The starting design was a 122-residue nanobody set against a mostly helical face of an anti-sigma factor NepR domain-containing protein from Bradyrhizobium. All structures and changes in binding described here came from computation, not experiment.

Target sequence: MNQDDDHELEEMFVGEMTEGYLDGRKEDSPEPSANRSQSYCHGFANGRDDLAKSPRLPAFMLRILAELAIKEDVRKLRAGRLH

Starting nanobody: QWQLVESGGGLVQAGGSLRLSCTASGFTLGLYAVGWYRQTAGNEREWVAAILTPDIIGYADSVKGRFTISRDNAKNTVYLQMNSLKPEDTAVYYCAAFAQLNTEKVKRPSYWGQGTPVTVSS

Co-folded model of the target and the binder:
Amino acid sequence: MNQDDDHELEEMFVGEMTEGYLDGRKEDSPEPSANRSQSYCHGFANGRDDLAKSPRLPAFMLRILAELAIKEDVRKLRAGRLH
Amino acid sequence: QWQLVESGGGLVQAGGSLRLSCTASGFTLGLYAVGWYRQTAGNEREWVAAILTPDIIGYADSVKGRFTISRDNAKNTVYLQMNSLKPEDTAVYYCAAFAQLNTEKVKRPSYWGQGTPVTVSS
Repeated sequence: MNQDDDHELEEMFVGEMTEGYLDGRKEDSPEPSANRSQSYCHGFANGRDDLAKSPRLPAFMLRILAELAIKEDVRKLRAGRLH
Repeated sequence: QWQLVESGGGLVQAGGSLRLSCTASGFTLGLYAVGWYRQTAGNEREWVAAILTPDIIGYADSVKGRFTISRDNAKNTVYLQMNSLKPEDTAVYYCAAFAQLNTEKVKRPSYWGQGTPVTVSS
């Protein structure tokens, strides 16, 4: 596998973050299970904030947390730890 | 069980200082983003400051230069040093912890304290 192609992996996890966001916007969605990606969980929390109209942190800090979540998911995938 | 407890609030004159503490039990606060918020009666909760691990810090414009957030992992505590206090800083102050990354040791995305009241008299 091409280990230098983080852009494709990051795009995949942006997709999981979007899925999490859409689920978090739904009042009846369960909290994410422990085996969901960091990106999914970040998105889910953002969806919950939007549902409540109450952001937990300012936008610039939420962007930093999004980048950290994606970076950790890419690291785990490359290390073979994500299942 | 997991708890997050604020302390250090009280009555202080304008121009004075207070240090608020946010102490976790049952979980390692150093793995969390920690924010301070304040709320007056009838108003929405307002973000004041936050600290991300390891060292990224942000402040609301209304408190920049007067308030300082810091973390002491040995005491499982985050502090808010509030200097040059003004009557408009009067509020109930809350801390909250948000998971930066989920692990088997970090189960929930957020915890909130019960709040510590701060009154700044003129």

Numbering is sequential along each chain and follows no antibody scheme. From the nanobody's framework, Y37 lay against target R56 and hydrogen-bonded to its backbone, while W47 rested on target P58. In CDR2, A50, L52 and I56 covered a hydrophobic patch formed by target M61, I64 and L65. In CDR3, F98 met target R56, Q100 met L65, L101 reached Q38, L68 and E72, and the backbone of N102 hydrogen-bonded to Q38. Each mutant was built on the incumbent, the best design so far, and compared with it.

## Mutant 1: L52H

L52H was predicted to weaken binding greatly. The leucine had sat against target M61, I64 and L65, whereas the mutant could not be placed reliably. A polar imidazole probably suited this greasy patch poorly.

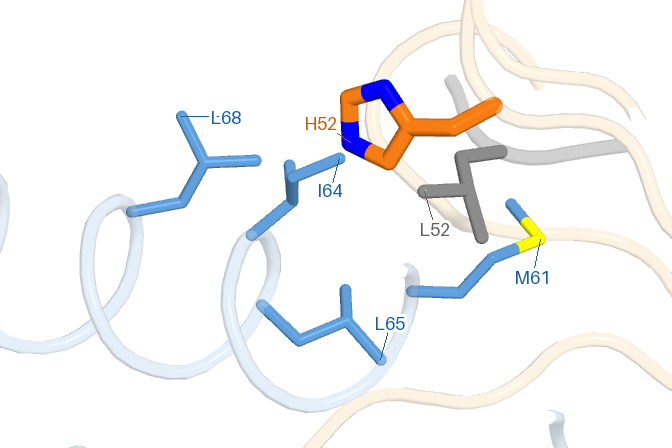
L52H, with the old side chain in gray, the new one in orange, and target M61, I64, L65 and L68 in blue. Here and below, any dashes link polar atoms that lie close in one sampled model; the description keeps to bonds found in a majority of the models.

## Mutant 2: F98R and P109Y

Together, F98R and P109Y outperformed the starting design in silico. The pose shifted, and position 98 traded its contact with target R56 for a salt bridge to D49, hydrogen bonds to H42 and N46, and packing against L57 and L62. At 109, proline had only grazed target E31, while tyrosine lay on A45. Either replacement could have supplied the gain, and both were carried forward.

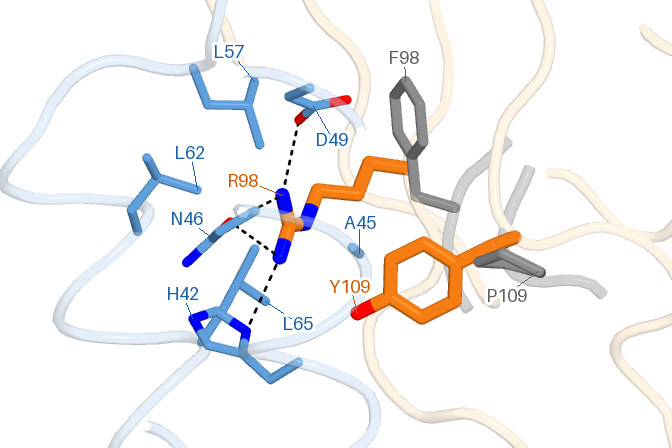
F98R and P109Y with target H42, A45, N46, D49, L57 and L62.

## Mutant 3: N102R

N102R was superior by the score and joined the incumbent. Arginine kept the main-chain hydrogen bond to target Q38, added hydrogen bonds to the backbone of P32 and S33, and touched P32, A34 and C41. Its length apparently let it reach surface that asparagine could not.

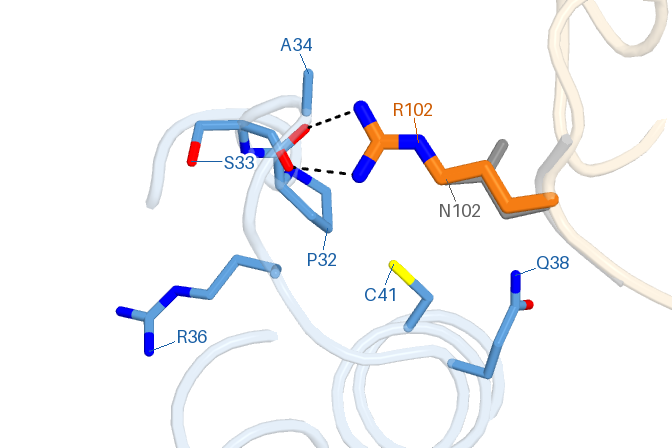
N102R beside target P32, S33, A34, Q38 and C41.

## Mutant 4: I51W and R98E

With I51W and R98E, the nanobody was far less likely to bind, by the model, and no dependable pose emerged. Binder I51 had only brushed target M61, but R98 had paired with D49. Glutamate may have been repelled by that aspartate, although the bulky tryptophan could also have disturbed CDR2.

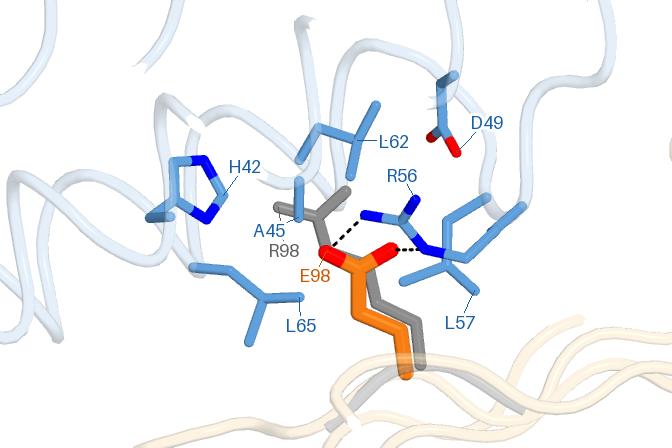
R98E with target H42, D49, R56 and L57.

## Mutant 5: L52M and L101V

The L52M and L101V pair underperformed badly in silico. Methionine preserved the contacts with target M61 and L65 and added I64. Valine, however, lost the leucine's contacts with target L68 and E72 and scarcely reached Q38. Shortening residue 101 therefore seemed the likelier cause, though it was not tested alone.

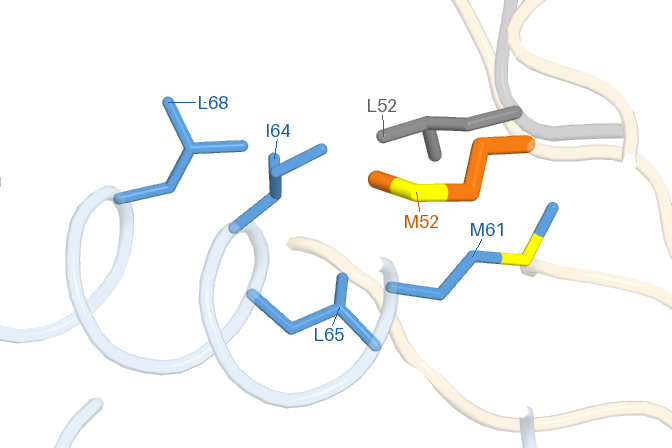
L52M against target M61, I64, L65 and L68.

## Mutant 6: I56M and R98N

Combining I56M with R98N was predicted to weaken binding sharply. In the incumbent, I56 touched target I64, and R98 bonded to H42, N46 and D49. Asparagine is short and uncharged, so it plausibly could not sustain that network, but the mutant's placement was too uncertain to show what either replacement did.

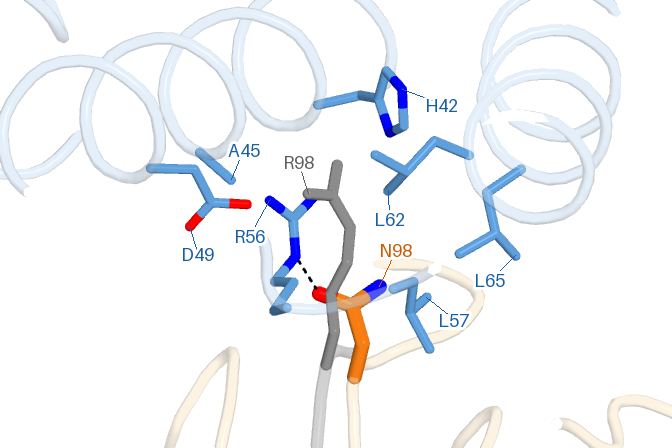
R98N near target H42, D49, R56 and L57.

## Mutant 7: G58V

G58V was inferior by the score. Glycine had made only glancing contact with target F60 and M61. Valine settled against F60, but binder A50 lost its contact with target P58. Adding a side chain here may have cost more in neighboring fit than it gained.

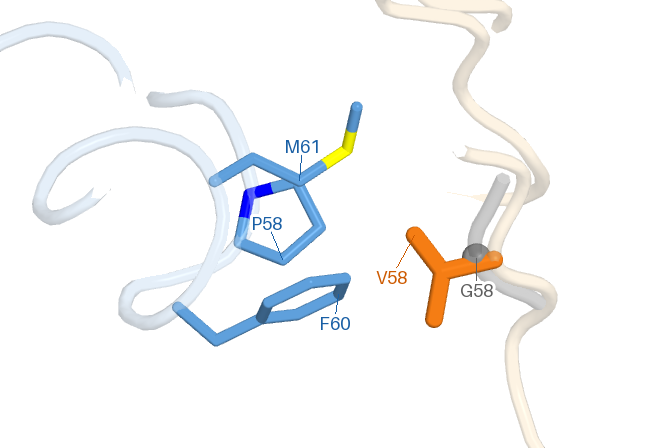
G58V with target P58, F60 and M61.

## Mutant 8: R98M and L101H

By the model, R98M with L101H was much less likely to bind. Methionine lay against target R56 and L57 without arginine's polar bonds, and histidine kept Q38 but lost L68 and E72. The pose moved, and framework residues Y37 and R45 left target P55. With two CDR3 sites altered, the loss could not be assigned to either.

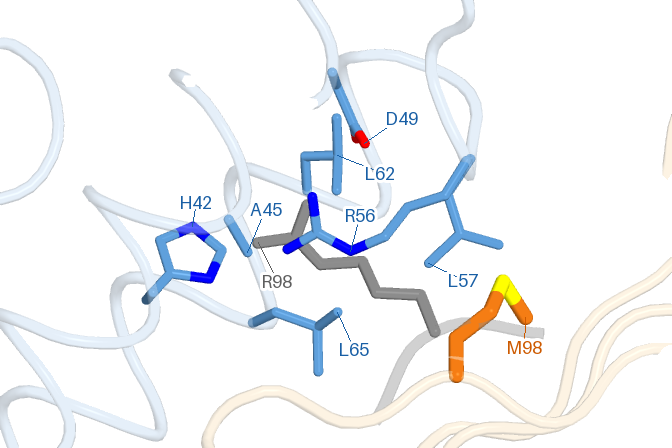
R98M among target H42, D49, R56 and L57.

## Mutant 9: I57V and L101Y

The mutant carrying I57V and L101Y was far inferior by the score. Binder position 57 hardly met the target before or after. Tyrosine at 101 merely skimmed target Q38 and gave up L68 and E72, while contacts elsewhere rearranged. The larger ring seemingly could not occupy leucine's place.

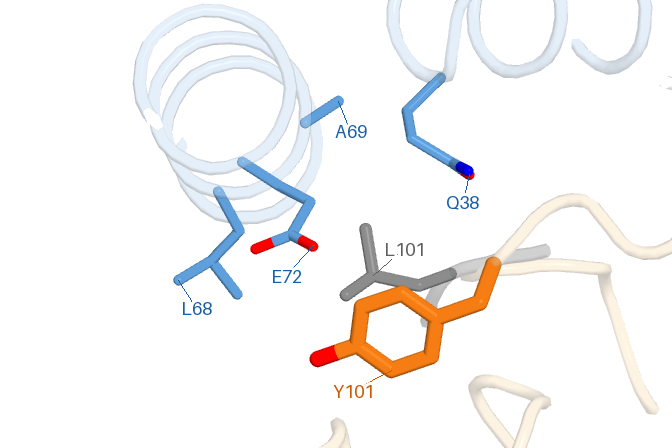
L101Y beside target Q38, L68, A69 and E72.

## Mutant 10: R98S and Y109V

R98S plus Y109V underperformed the incumbent by a wide margin in silico. Serine touched target R56 and L57 but lacked the bonds to H42, N46 and D49. Valine found no stable partner where tyrosine had covered target C41 and A45, and the pose shifted. Shrinking both residues probably left this surface poorly filled.

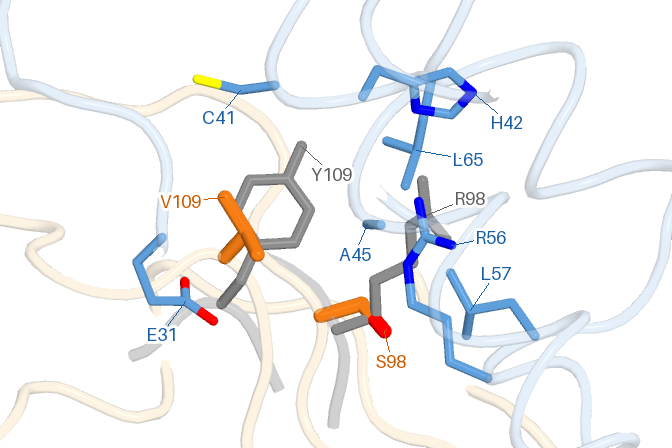
R98S and Y109V with target C41, H42, A45, R56 and L57.

## Mutant 11: A33W

A33W, in CDR1, was predicted to weaken binding severely. Alanine had been just within reach of target L57, M61 and L65, and tryptophan pressed against all three plus I64. Yet binder L52 lost its hold on M61 and L65, and A50 left target P58. The indole appeared to crowd out packing that already worked.

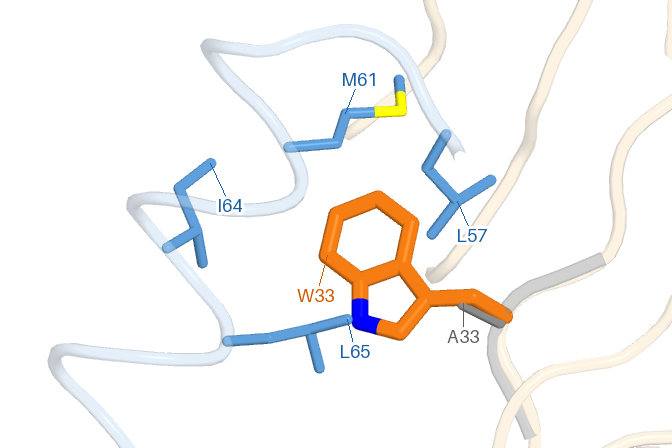
A33W against target L57, M61, I64 and L65.

## Mutant 12: R98Y and Q100I

R98Y with Q100I was predicted to strengthen binding, and this mutant became the incumbent. Tyrosine gave up arginine's salt bridge and hydrogen bonds to lie against target R56 and L57. Isoleucine kept glutamine's contact with target L65, now matching a nonpolar partner with a nonpolar side chain.

Elsewhere, binder Y109 gained a hydrogen bond to target R56, and CDR2 added contacts with M61 and I64, although some framework packing on P55 and R56 was lost. Neither replacement could be credited alone, but the salt bridge was evidently dispensable in this combination.

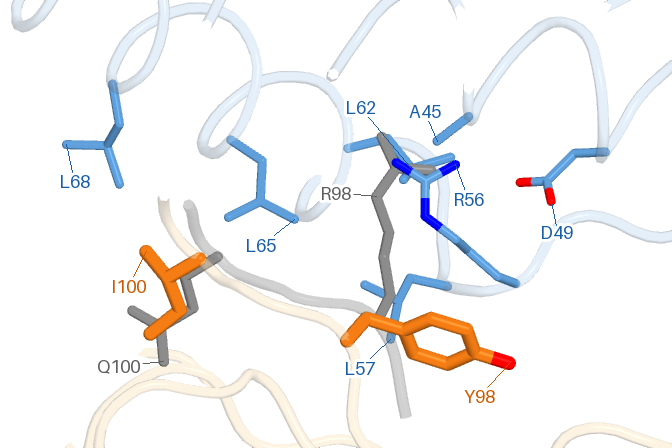
R98Y and Q100I with target D49, R56, L57 and L65.

## Mutant 13: I56L and Y109R

I56L and Y109R made binding less likely, by the model. Leucine retained target I64 but lost M61. Arginine formed a salt bridge with target E31 in place of tyrosine's packing on A45 and R56 and its hydrogen bond to R56. The new charge pair, even with extra contacts from binder R102, apparently did not repay those losses.

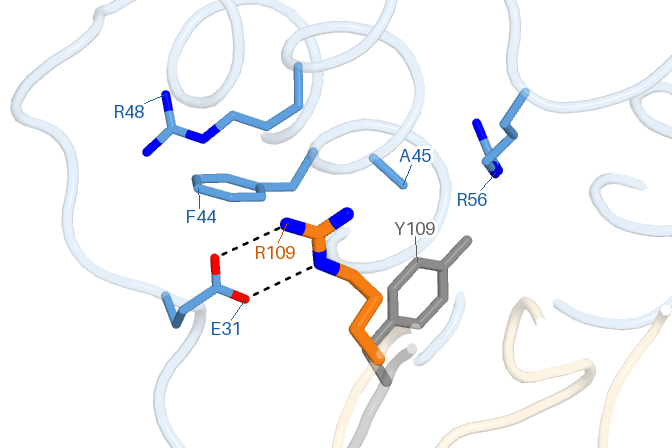
Y109R near target E31, A45 and R56.

## Mutant 14: R102L

R102L underperformed in silico. In this incumbent, R102 showed only its main-chain hydrogen bond to target Q38 and packing on C41, and leucine kept both. The contacts did not explain the difference.

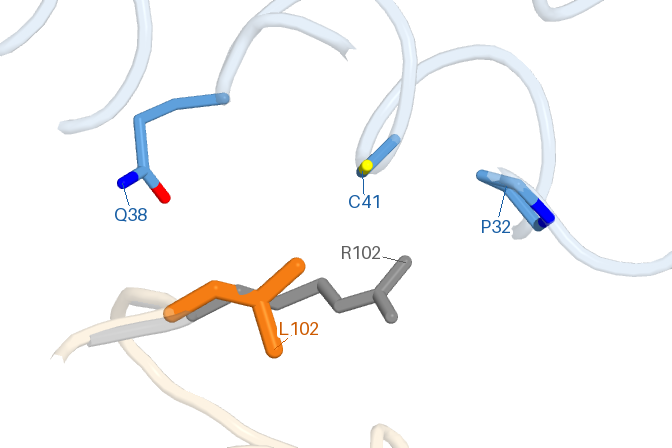
R102L beside target P32, Q38 and C41.

## Mutant 15: Y98F and L101I

By the score, Y98F with L101I was inferior. Phenylalanine met target R56 and L57 as tyrosine had, and isoleucine kept Q38 and E72 while adding L68. No lost contact accounted for the result, though the missing hydroxyl or the altered branching might have mattered.

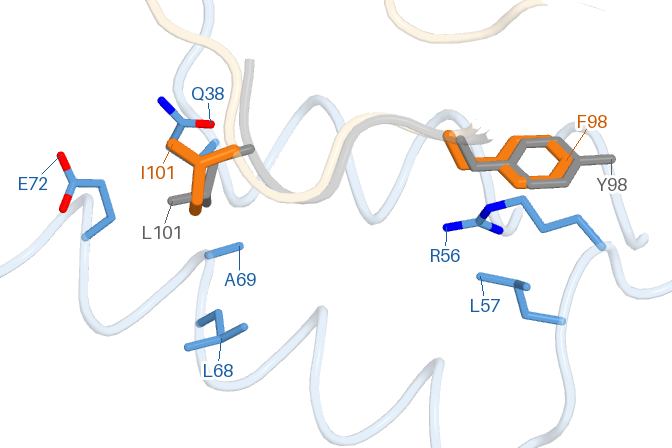
L101I and Y98F with target Q38, R56, L57, L68 and E72.

## Mutant 16: G58Y and Y98L

G58Y and Y98L together were predicted to weaken binding greatly. Tyrosine extended onto target F60 and I64 from a site where glycine had made little contact, while leucine kept target L57 but exchanged R56 for L65. The nanobody shifted, gaining framework contacts but losing both I56 contacts and the hydrogen bond from Y109 to target R56. As with G58V, bulk at 58 may have displaced its neighbors, though Y98L could also have contributed.

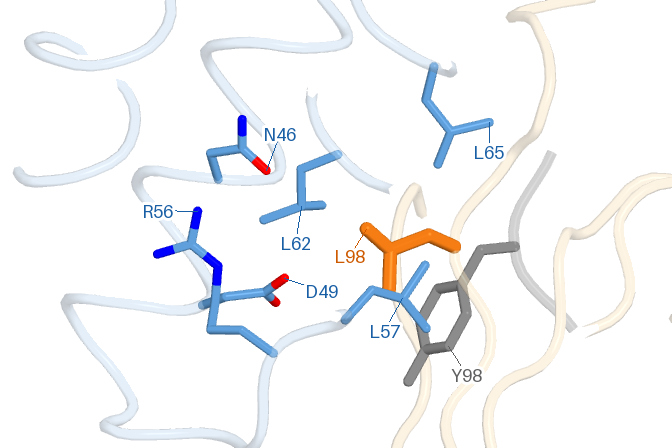
Y98L among target R56, L57, L62 and L65.

## The resulting design

Mutant 12 was the best overall and far outperformed the starting design in silico, with a confidently modelled interface. It differed from the start by F98Y, Q100I, N102R and P109Y.

Final nanobody: QWQLVESGGGLVQAGGSLRLSCTASGFTLGLYAVGWYRQTAGNEREWVAAILTPDIIGYADSVKGRFTISRDNAKNTVYLQMNSLKPEDTAVYYCAAYAILRTEKVKRYSYWGQGTPVTVSS

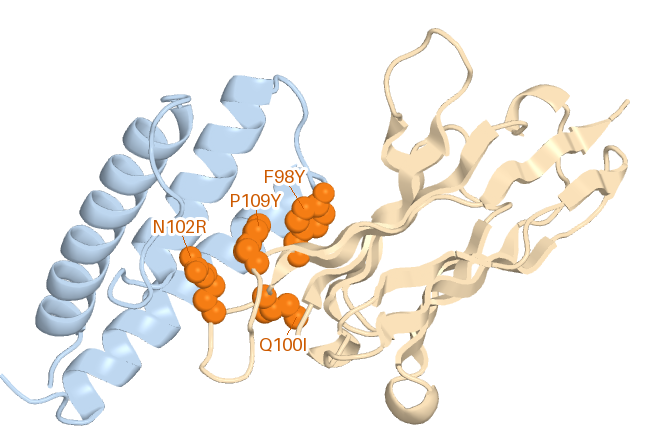
The whole final complex, with the target in pale blue, the binder in pale orange, and side chains that differ from the start as orange spheres.

The predictions favored a binder that covered target M61, I64 and L65 with aliphatic side chains, supplied by A50, L52, I56 and I100, while framework Y37 and W47 held the target loop at R56 and P58. In CDR3, they favored leucine at 101 against target Q38 and E72, arginine at 102 beside Q38 and C41, and tyrosine at 109 against A45 and R56. Position 98 fared best as tyrosine alongside I100, with arginine directed at target D49 as a lower-ranked alternative.

Single replacements argued against histidine at binder position 52, added bulk at 33 or 58, and leucine at 102. Less directly, paired replacements argued against an acidic or small residue at 98 and against giving up L101 or Y109. Overall, the predictions favored side chains that fitted without dislodging their neighbors over those that simply touched more of the target.